# A nanobody against transcription elongation factor GreAB

The surface this nanobody covers is a patch of strands, loops and the start of a helix on transcription elongation factor GreAB from a Syntrophomonadaceae bacterium. It mixes aromatic and aliphatic side chains with serine-rich loops and a basic rim.

Target: MGKTKLSFPVLEKLQTHLACIEEEKCQLMDRIFPHISQERADFENELENYVDQLSRFIKSAKKSETQVDSVPFVVIGSEVTVLDLKRKKPLTFKLVGPCDDSKSGCISCMSPVGRSLVLRKVDEAVSVEVPAGLFQYRVQAINM

Starting nanobody: EVQLVESGGGLVQAGGSLRLSCVASGIDIGRLFLAWYRQPPGNERDWVATIYYDDLDYADSVKGRFTVSRDNAKNTLYLQMNSLEPEDTATYYCWDLFLDIWGQGTLVTVSS

Computed backbone of the complex, before any changes:
């Protein structure tokens, strides 16, 4: 397994993102899920897994003076291109956090599809249950 | 801030027609994955129709009677409802899949 090289600006962004999540985790959980529930437990497990995976990636990455910005999975704040498998149309979103203002071209990490994107890798295919049936997609690209 | 606001509901006789509007603010409606839902009194929300780019899908119960359209210049989604029946009585909502936001709803009452 080769080590990923990250530019100093990208590495700093990821470290800052991780620190903010760790600092605000309990506050965020209490705002979104104020009561004990299975949904709260599931979200907490997802968030802990995200923090763990991101932390391990940051620790394993090599600093590079060249601009090599290779991130192997979807992180909150990244721009993601997916292929809608049923309609055969590409979609590009910026994945945003639960407290960010929604804008054109964004997808909420709290939405069913947005939540399913976190930590996905290029070429991974996913099926998500949504009110209109199944939304099926494959990750095509991840940009920072 | 992104908002969806429905309007156009009201009382209509069976066999009549009504057009609902969903106006989006803060976002370009042309790229959203939008749906109409309805909640009959005392029941759960039911899917009615979906529009995504040029793809349109309809629930079997409304096919041939309801038509979804979009006016990008007015940033508005429409639901044209024809041949209305008393079972179409419900509060109608628009919803966006990607942002997971709902409008406030507009009430449609179809009298026999």
């Amino acid at each position: 397994m080769g080590k990923t090289k990250l530019s100093f600006p990208v590495l700093e962004k990821l470290q800052t993102h991780l620190a903010c999540i760790e600092e605000e985790k309990c506050q965020l959980m209490d705002r979104i899920f104020p009561h004990i529930s299975q949904e709260r437990a599931d979200f907490e497990n997802e968030l802990e897994n995200y923090v763990d995976q991101l932390s391990r990636f940051i620790k394993s990455a090599k600093k590079s003076e060249t601009q090599v910005d290779s991130v192997p999975f979807v992180v909150i704040g990244s721009e993601v291109t997916v292929l809608d498998l049923k309609r055969k149309k590409p979609l590009t979103f910026k994945l945003v956090g639960p407290c960010d203002d929604s804008k054109s071209g964004c997808i909420s990490c709290m939405s069913p599809v947005g939540r399913s994107l976190v930590l996905r890798k290029v070429d991974e295919a996913v099926s998500v249950e949504v009110p209109a049936g199944l939304f099926q997609y494959r990750v095509q690209a991840i940009n920072m | 801030e992104v908002q969806l606001v429905e309007s156009g509901g009201g009382l209509v006789q069976a066999g009549g027609s009504l057009r609902l509007s969903c106006v989006a603010s803060g976002i370009d409606i042309g790229r959203l994955f939008l749906a109409w839902y309805r909640q009959p009194p005392g029941n759960e929300r039911d899917w009615v129709a979906t529009i995504y780019y040029d793809d349109l899908d309809y629930a079997d119960s409304v096919k041939g009677r309801f038509t979804v359209s979009r006016d990008n210049a007015k940033n508005t989604l429409y639901l044209q409802m024809n041949s209305l029946e008393p079972e179409d009585t419900a509060t109608y909502y628009c919803w966006d899949l990607f942002l997971d936001i709902w409008g406030q709803g507009t009430l449609v009452t179809v009298s026999s």

Every structure and outcome here comes from prediction, and none has been measured at the bench. Numbering runs sequentially along each chain, without an antibody scheme. Each trial is compared with the parent sequence, the best design up to that point, and substitutions always refer to the binder.

## CDR3 and the flanking loops

Trial 1. The D57Q/F98D variant is predicted to lose affinity. In the parent sequence, CDR3 residue F98 packs against target F93, I107 and F135, and hydrogen bonds through the backbone to S108 and S111. Binder D57 has no steady contact. The variant finds no reliable pose, plausibly because a short, charged side chain replaces a ring in hydrophobic surroundings.

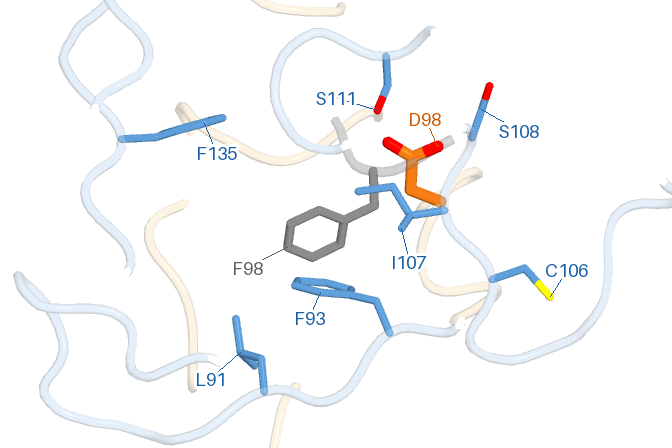
F98D near target F93, I107 and F135, with the old side chain gray, the new one orange and target residues blue. Dashes in these pictures mark polar contacts in a single prediction; the text counts only contacts that most of the models share.

Trial 2. Carrying F33E/D55W, the modelled complex appears less stable. D55 in CDR2 forms a salt bridge with target R87, while F33 in CDR1 has no steady partner. The pair gives up that bridge and adds a charge elsewhere, but without a trustworthy pose the cause stays open.

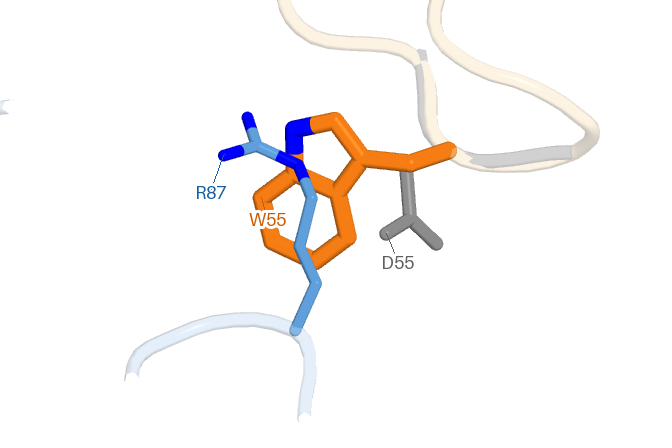
D55W beside target R87, with the variant laid onto the parent's pose.

Trial 3. The binder is changed by Y53E/L97F, and predicted binding suffers. Y53 in CDR2 only grazes target K89 and L91, whereas L97 in CDR3 rests on V113 and V130. The variant cannot be placed with confidence. A rigid ring may fit the leucine's space poorly, though the glutamate could also be responsible.

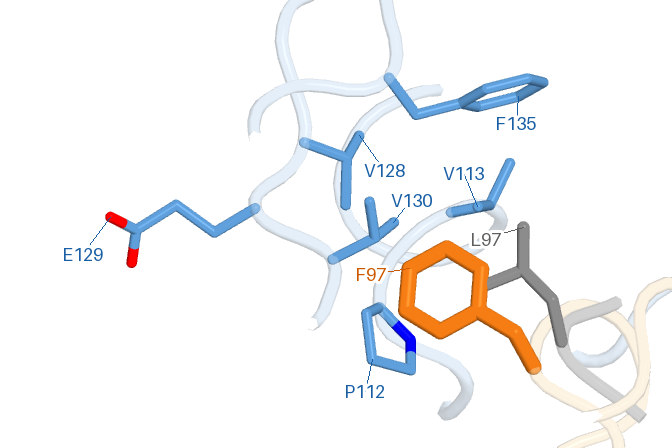
L97F near target P112, V113, V130 and F135.

Trial 4. Adding F98Y/L99R should make binding weaker. Next to the ring at 98, binder L99 lies against target S102 and C106. The substitutions bring a hydroxyl and a long, charged side chain to the center of the interface, and no dependable pose results.

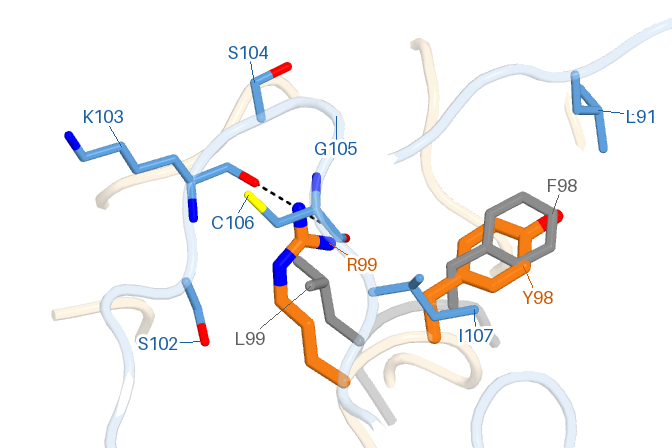
F98Y/L99R near target L91, S102, C106 and I107.

Trial 5. With Y53D/L99N in place, the binder is expected to hold the target more loosely, and its position is again uncertain. Asparagine offers target S102 and C106 less nonpolar surface than leucine does. Both polar replacements at 99 accompany a loss, although neither is tested alone.

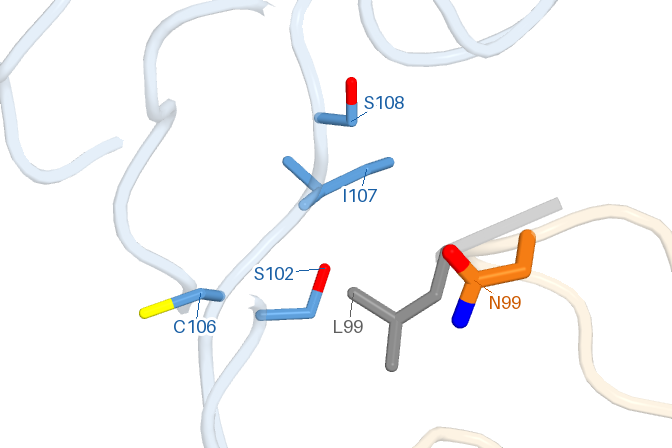
L99N near target S102, C106, I107 and S108.

Trial 6. Given I27L/F98Y, the model expects improved binding. Y98 keeps the packing on target F93 and I107 and the backbone bonds to S108 and S111, trading contact with F135 for a hydrogen bond to Y137. In CDR1, residue 27 shifts from target S104 to K103, and binder D28 gains a backbone hydrogen bond to S104. Binder W95 and L97 lose contact with target P131 and V130, respectively.

Tyrosine seems to suit a hydrophobic site with a polar partner at its edge, which makes L99R the likelier problem in trial 4. Both substitutions enter the parent sequence.

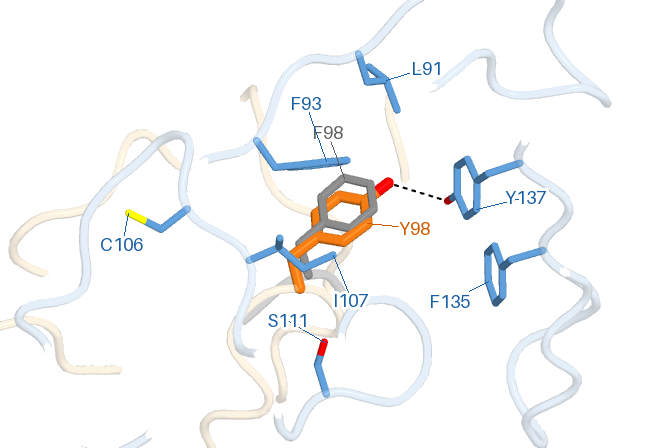
F98Y among target F93, I107, F135 and Y137.

## The basic rim and the aromatic patch

Trial 7. The D55L/I101L variant is predicted to gain a great deal of affinity. L55 gives up the salt bridge to target R87 and packs on K86 and F135, while CDR3 position 101 has no steady contact before or after. Elsewhere, binder G26 gains a backbone bond to target S104, F33 meets V130, and T50 meets A132. Binder L27 and L97 lose their packing on target K103 and F135, respectively.

An exposed salt bridge can be worth little, and covering a ring and a lysine's hydrocarbon stem may be worth more. The pair shares the credit and is carried forward.

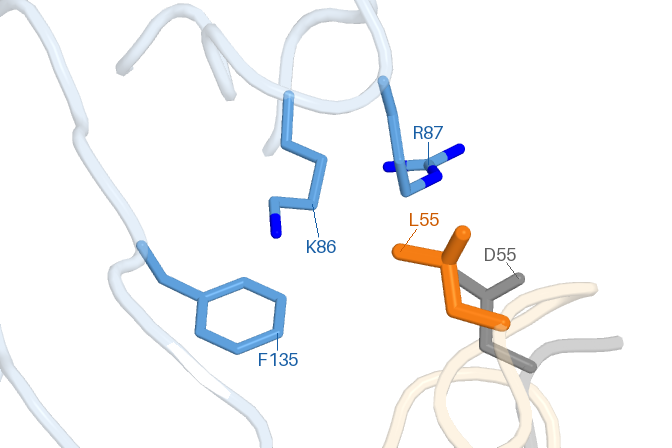
D55L beside target K86, R87 and F135.

Trial 8. Carrying Y52I/Y98Q, the complex appears far less stable in the prediction, with no credible pose. Y52 in CDR2 hydrogen bonds to target D84 and packs on D84, R87 and F135, and Y98 bonds to target Y137 while covering F93, I107 and V113. Isoleucine has no hydroxyl and glutamine no ring, so two well-connected positions are probably weakened together.

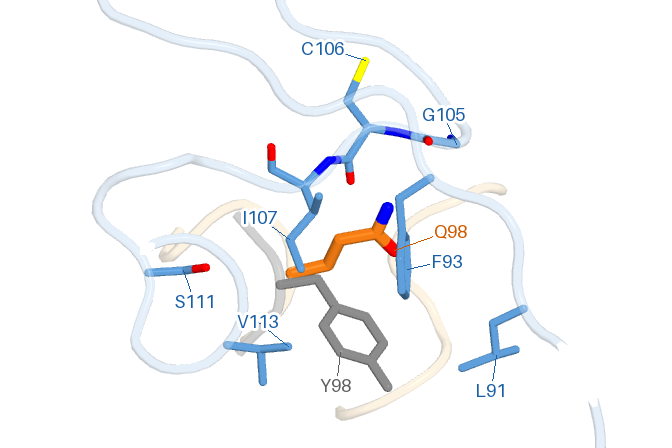
Y98Q near target F93, I107 and V113, with the variant laid onto the parent's pose.

Trial 9. The substitutions are I29V/F33V, both in CDR1, and the predicted result is enhanced binding. Position 29 has no steady contact in either form. V33 retains target F135 but no longer reaches V130. Framework residues V2 and Y37 gain target K103 and P131, and binder T50 bonds to the backbone of target A132. The binder's D28 bond to S104 and its Y98 contact with V113 disappear.

Smaller side chains may let the binder settle differently against the target. This variant becomes the parent sequence.

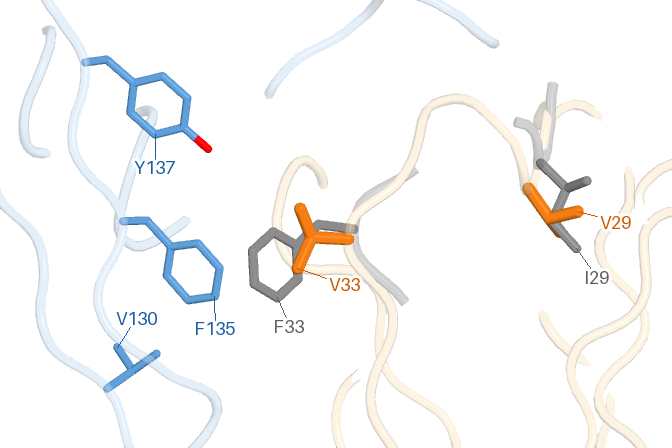
I29V/F33V near target V130, F135 and Y137.

## The helix start and the serine-rich loops

Trial 10. Adding T50F/D100Y should make binding much weaker. T50 in CDR2 hydrogen bonds to the target A132 backbone, and D100 in CDR3 sits against target S111 and P112. Phenylalanine cannot make that side-chain bond, and two added rings may crowd the interface. No convincing pose remains to distinguish these explanations.

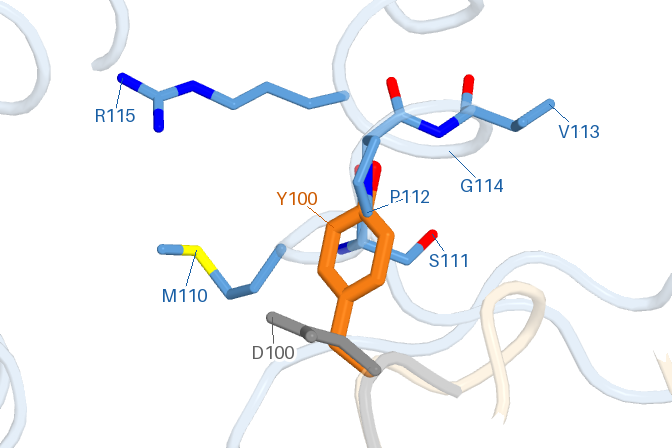
D100Y near target M110, S111 and P112, with the variant laid onto the parent's pose.

Trial 11. Once Y53W/L99Y is introduced, the binder is predicted to bind more loosely. W53 keeps target R87 and adds K89. Y99 keeps C106 and bonds to the G105 backbone, but loses the leucine's packing on S102 and I107. Binder Y98 exchanges target I107 for L91, while V2 loses S102 and G26 loses its bond to S104. The larger rings appear to disturb more than they add.

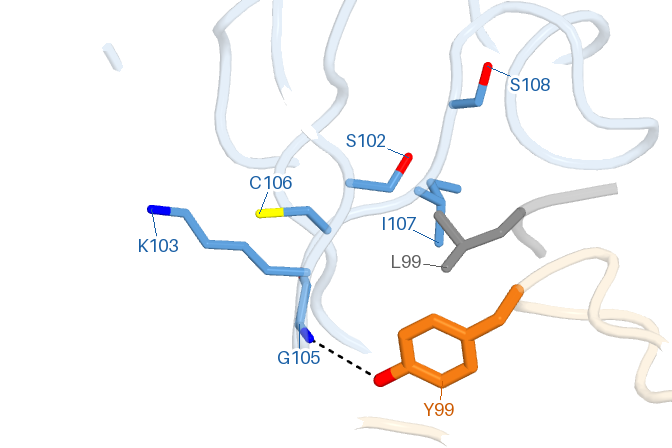
L99Y near target S102, G105, C106 and I107.

Trial 12. Given L27Q/D100F, the model expects diminished binding. Q27 packs on target S104, which leucine only brushes, and F100 adds M110 to the aspartate's contacts with S111 and P112. Binder V2 gains a backbone bond to target S102, but the G26 bond to S104 and the L99 contact with I107 are lost. The extra peripheral contacts seem not to repay those losses. Because a ring at 100 can be accommodated, T50F looks more suspect in trial 10.

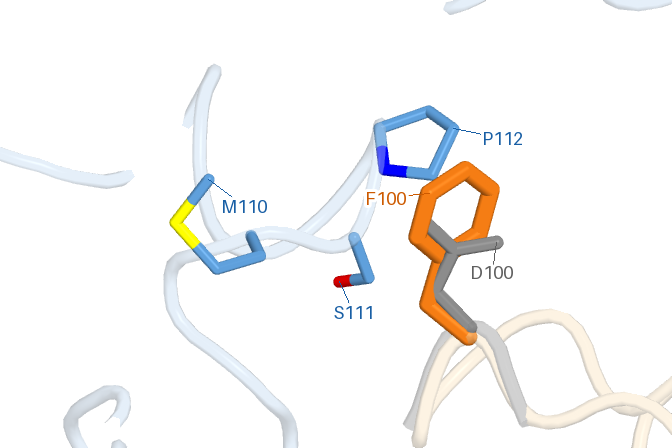
D100F against target M110, S111 and P112.

## The CDR3 contact surface

Trial 13. The R31T/L97H variant is predicted to lose much of its affinity and has no well-defined pose. R31 in CDR1 scarcely reaches target T92, whereas L97 lies against P112, V113 and F135. A polar imidazole among these nonpolar side chains is the more likely cause.

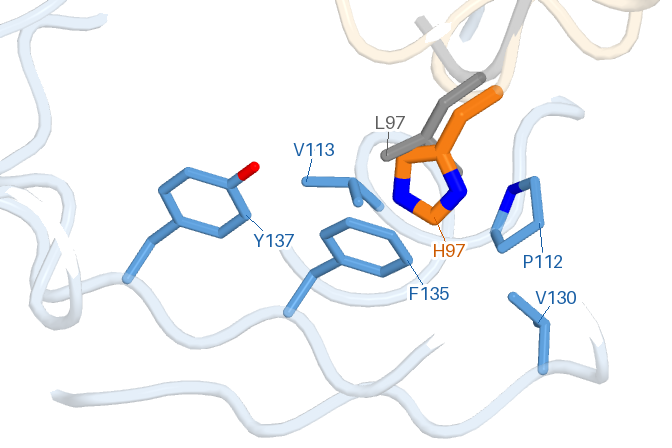
L97H near target P112, V113 and F135, with the variant laid onto the parent's pose.

Trial 14. Carrying Y98D/D100S, the modelled complex appears much less stable, and the binder's placement is unresolved. Aspartate replaces the ring covering target F93 and I107, while serine shortens the side chain at S111 and P112. As in trial 1, charge at 98 is probably costly.

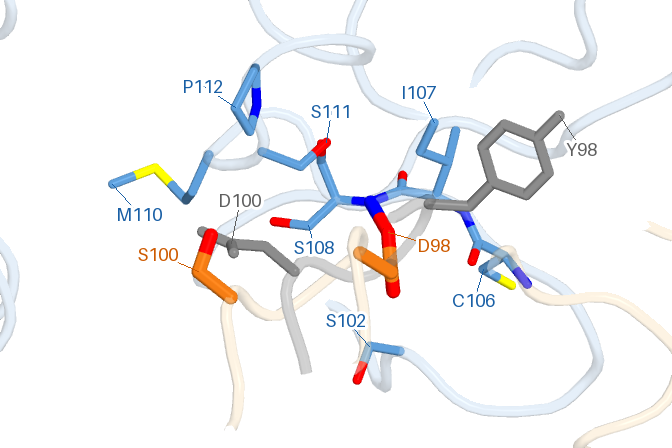
Y98D/D100S near target I107, S108, S111 and P112.

Trial 15. The binder is changed by Y98V/L99F, and a severe impairment is predicted, without a reliable pose. Valine is nonpolar but lacks the reach and hydroxyl that Y98 offers target F93 and Y137. Phenylalanine adds bulk where L99 meets target S102, C106 and I107. Hydrophobic character alone seems insufficient here.

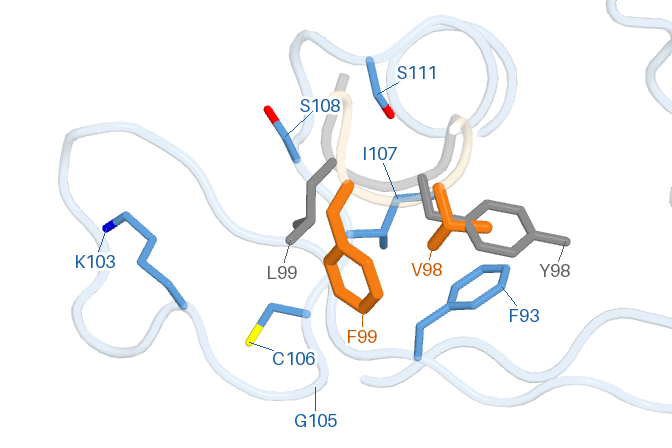
Y98V/L99F near target F93, C106, I107 and S108.

Trial 16. Adding Y98S/D100Q should weaken binding greatly. Serine keeps a hydroxyl but is probably too short to cover target F93 or reach Y137, and glutamine removes the charge beside S111 and P112. The model cannot settle on a pose, as with every nonaromatic residue tried at 98.

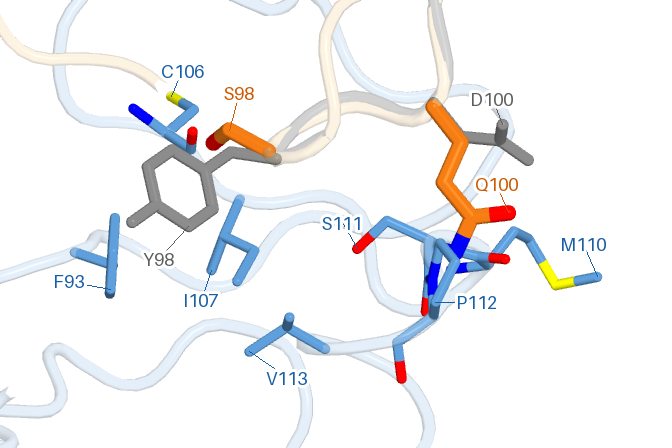
Y98S/D100Q near target F93, I107, S111 and P112, with the variant laid onto the parent's pose.

Trial 17. With V33I/D100V, the binder is expected to bind far more loosely. I33 still touches target F135, V100 keeps S111 but loses P112, and binder V2 loses target K103. These modest changes do not explain the size of the drop.

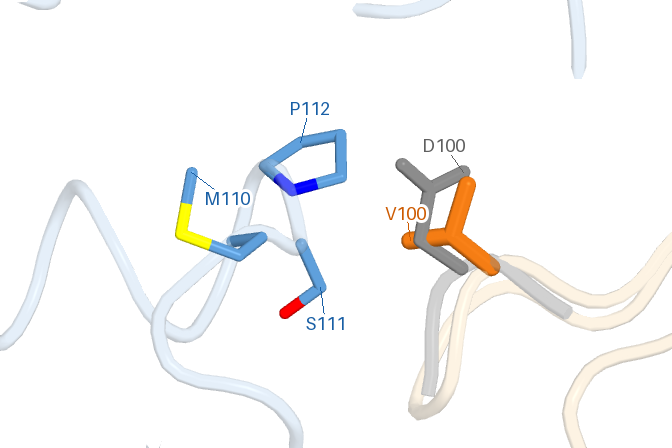
D100V beside target M110, S111 and P112.

## What the target asks of a binder

The best design comes from trial 9 and carries I27L/I29V/F33V/D55L/F98Y/I101L. Its interface is modelled with confidence, and its predicted binding is far better than that of the starting nanobody.

Final nanobody: EVQLVESGGGLVQAGGSLRLSCVASGLDVGRLVLAWYRQPPGNERDWVATIYYDLLDYADSVKGRFTVSRDNAKNTLYLQMNSLEPEDTATYYCWDLYLDLWGQGTLVTVSS

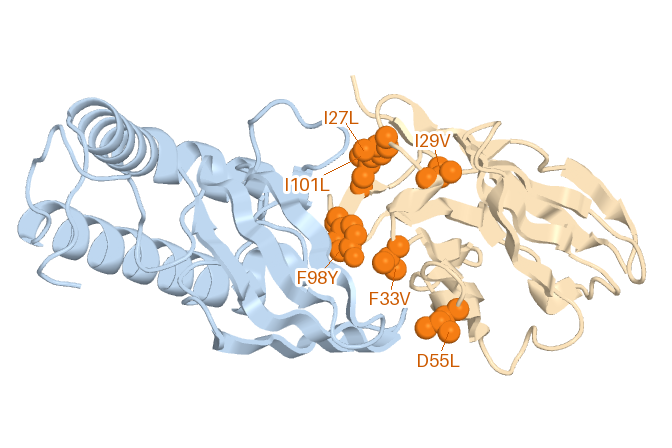
The final complex, with the target pale blue, the binder pale orange and side chains that differ from the start as orange spheres.

The predictions favor an interface centered on binder positions 97 to 100. Position 98 calls for an aromatic ring over target F93 and I107, with tyrosine adding a bond to Y137 and the backbone held at S108 and S111. Leucine suits both neighbors: 97 against target P112, V113 and F135, and 99 against S102, C106 and I107. Aspartate remains the choice at 100, beside target S111 and P112, as every variant replacing it fares worse.

Around this center, the favored binder has a small nonpolar V33 on target F135, L55 on K86, and hydroxyls at T50 and Y52 for the A132 backbone and D84. Binder G26 bonds to target S104, and framework Y37 and W47 cover P131.

The predictions argue against nonaromatic residues at 98, polar or bulkier ones at 97 and 99, and peripheral contacts gained at the expense of central packing. Because all substitutions come in pairs, these preferences for single positions remain inferences.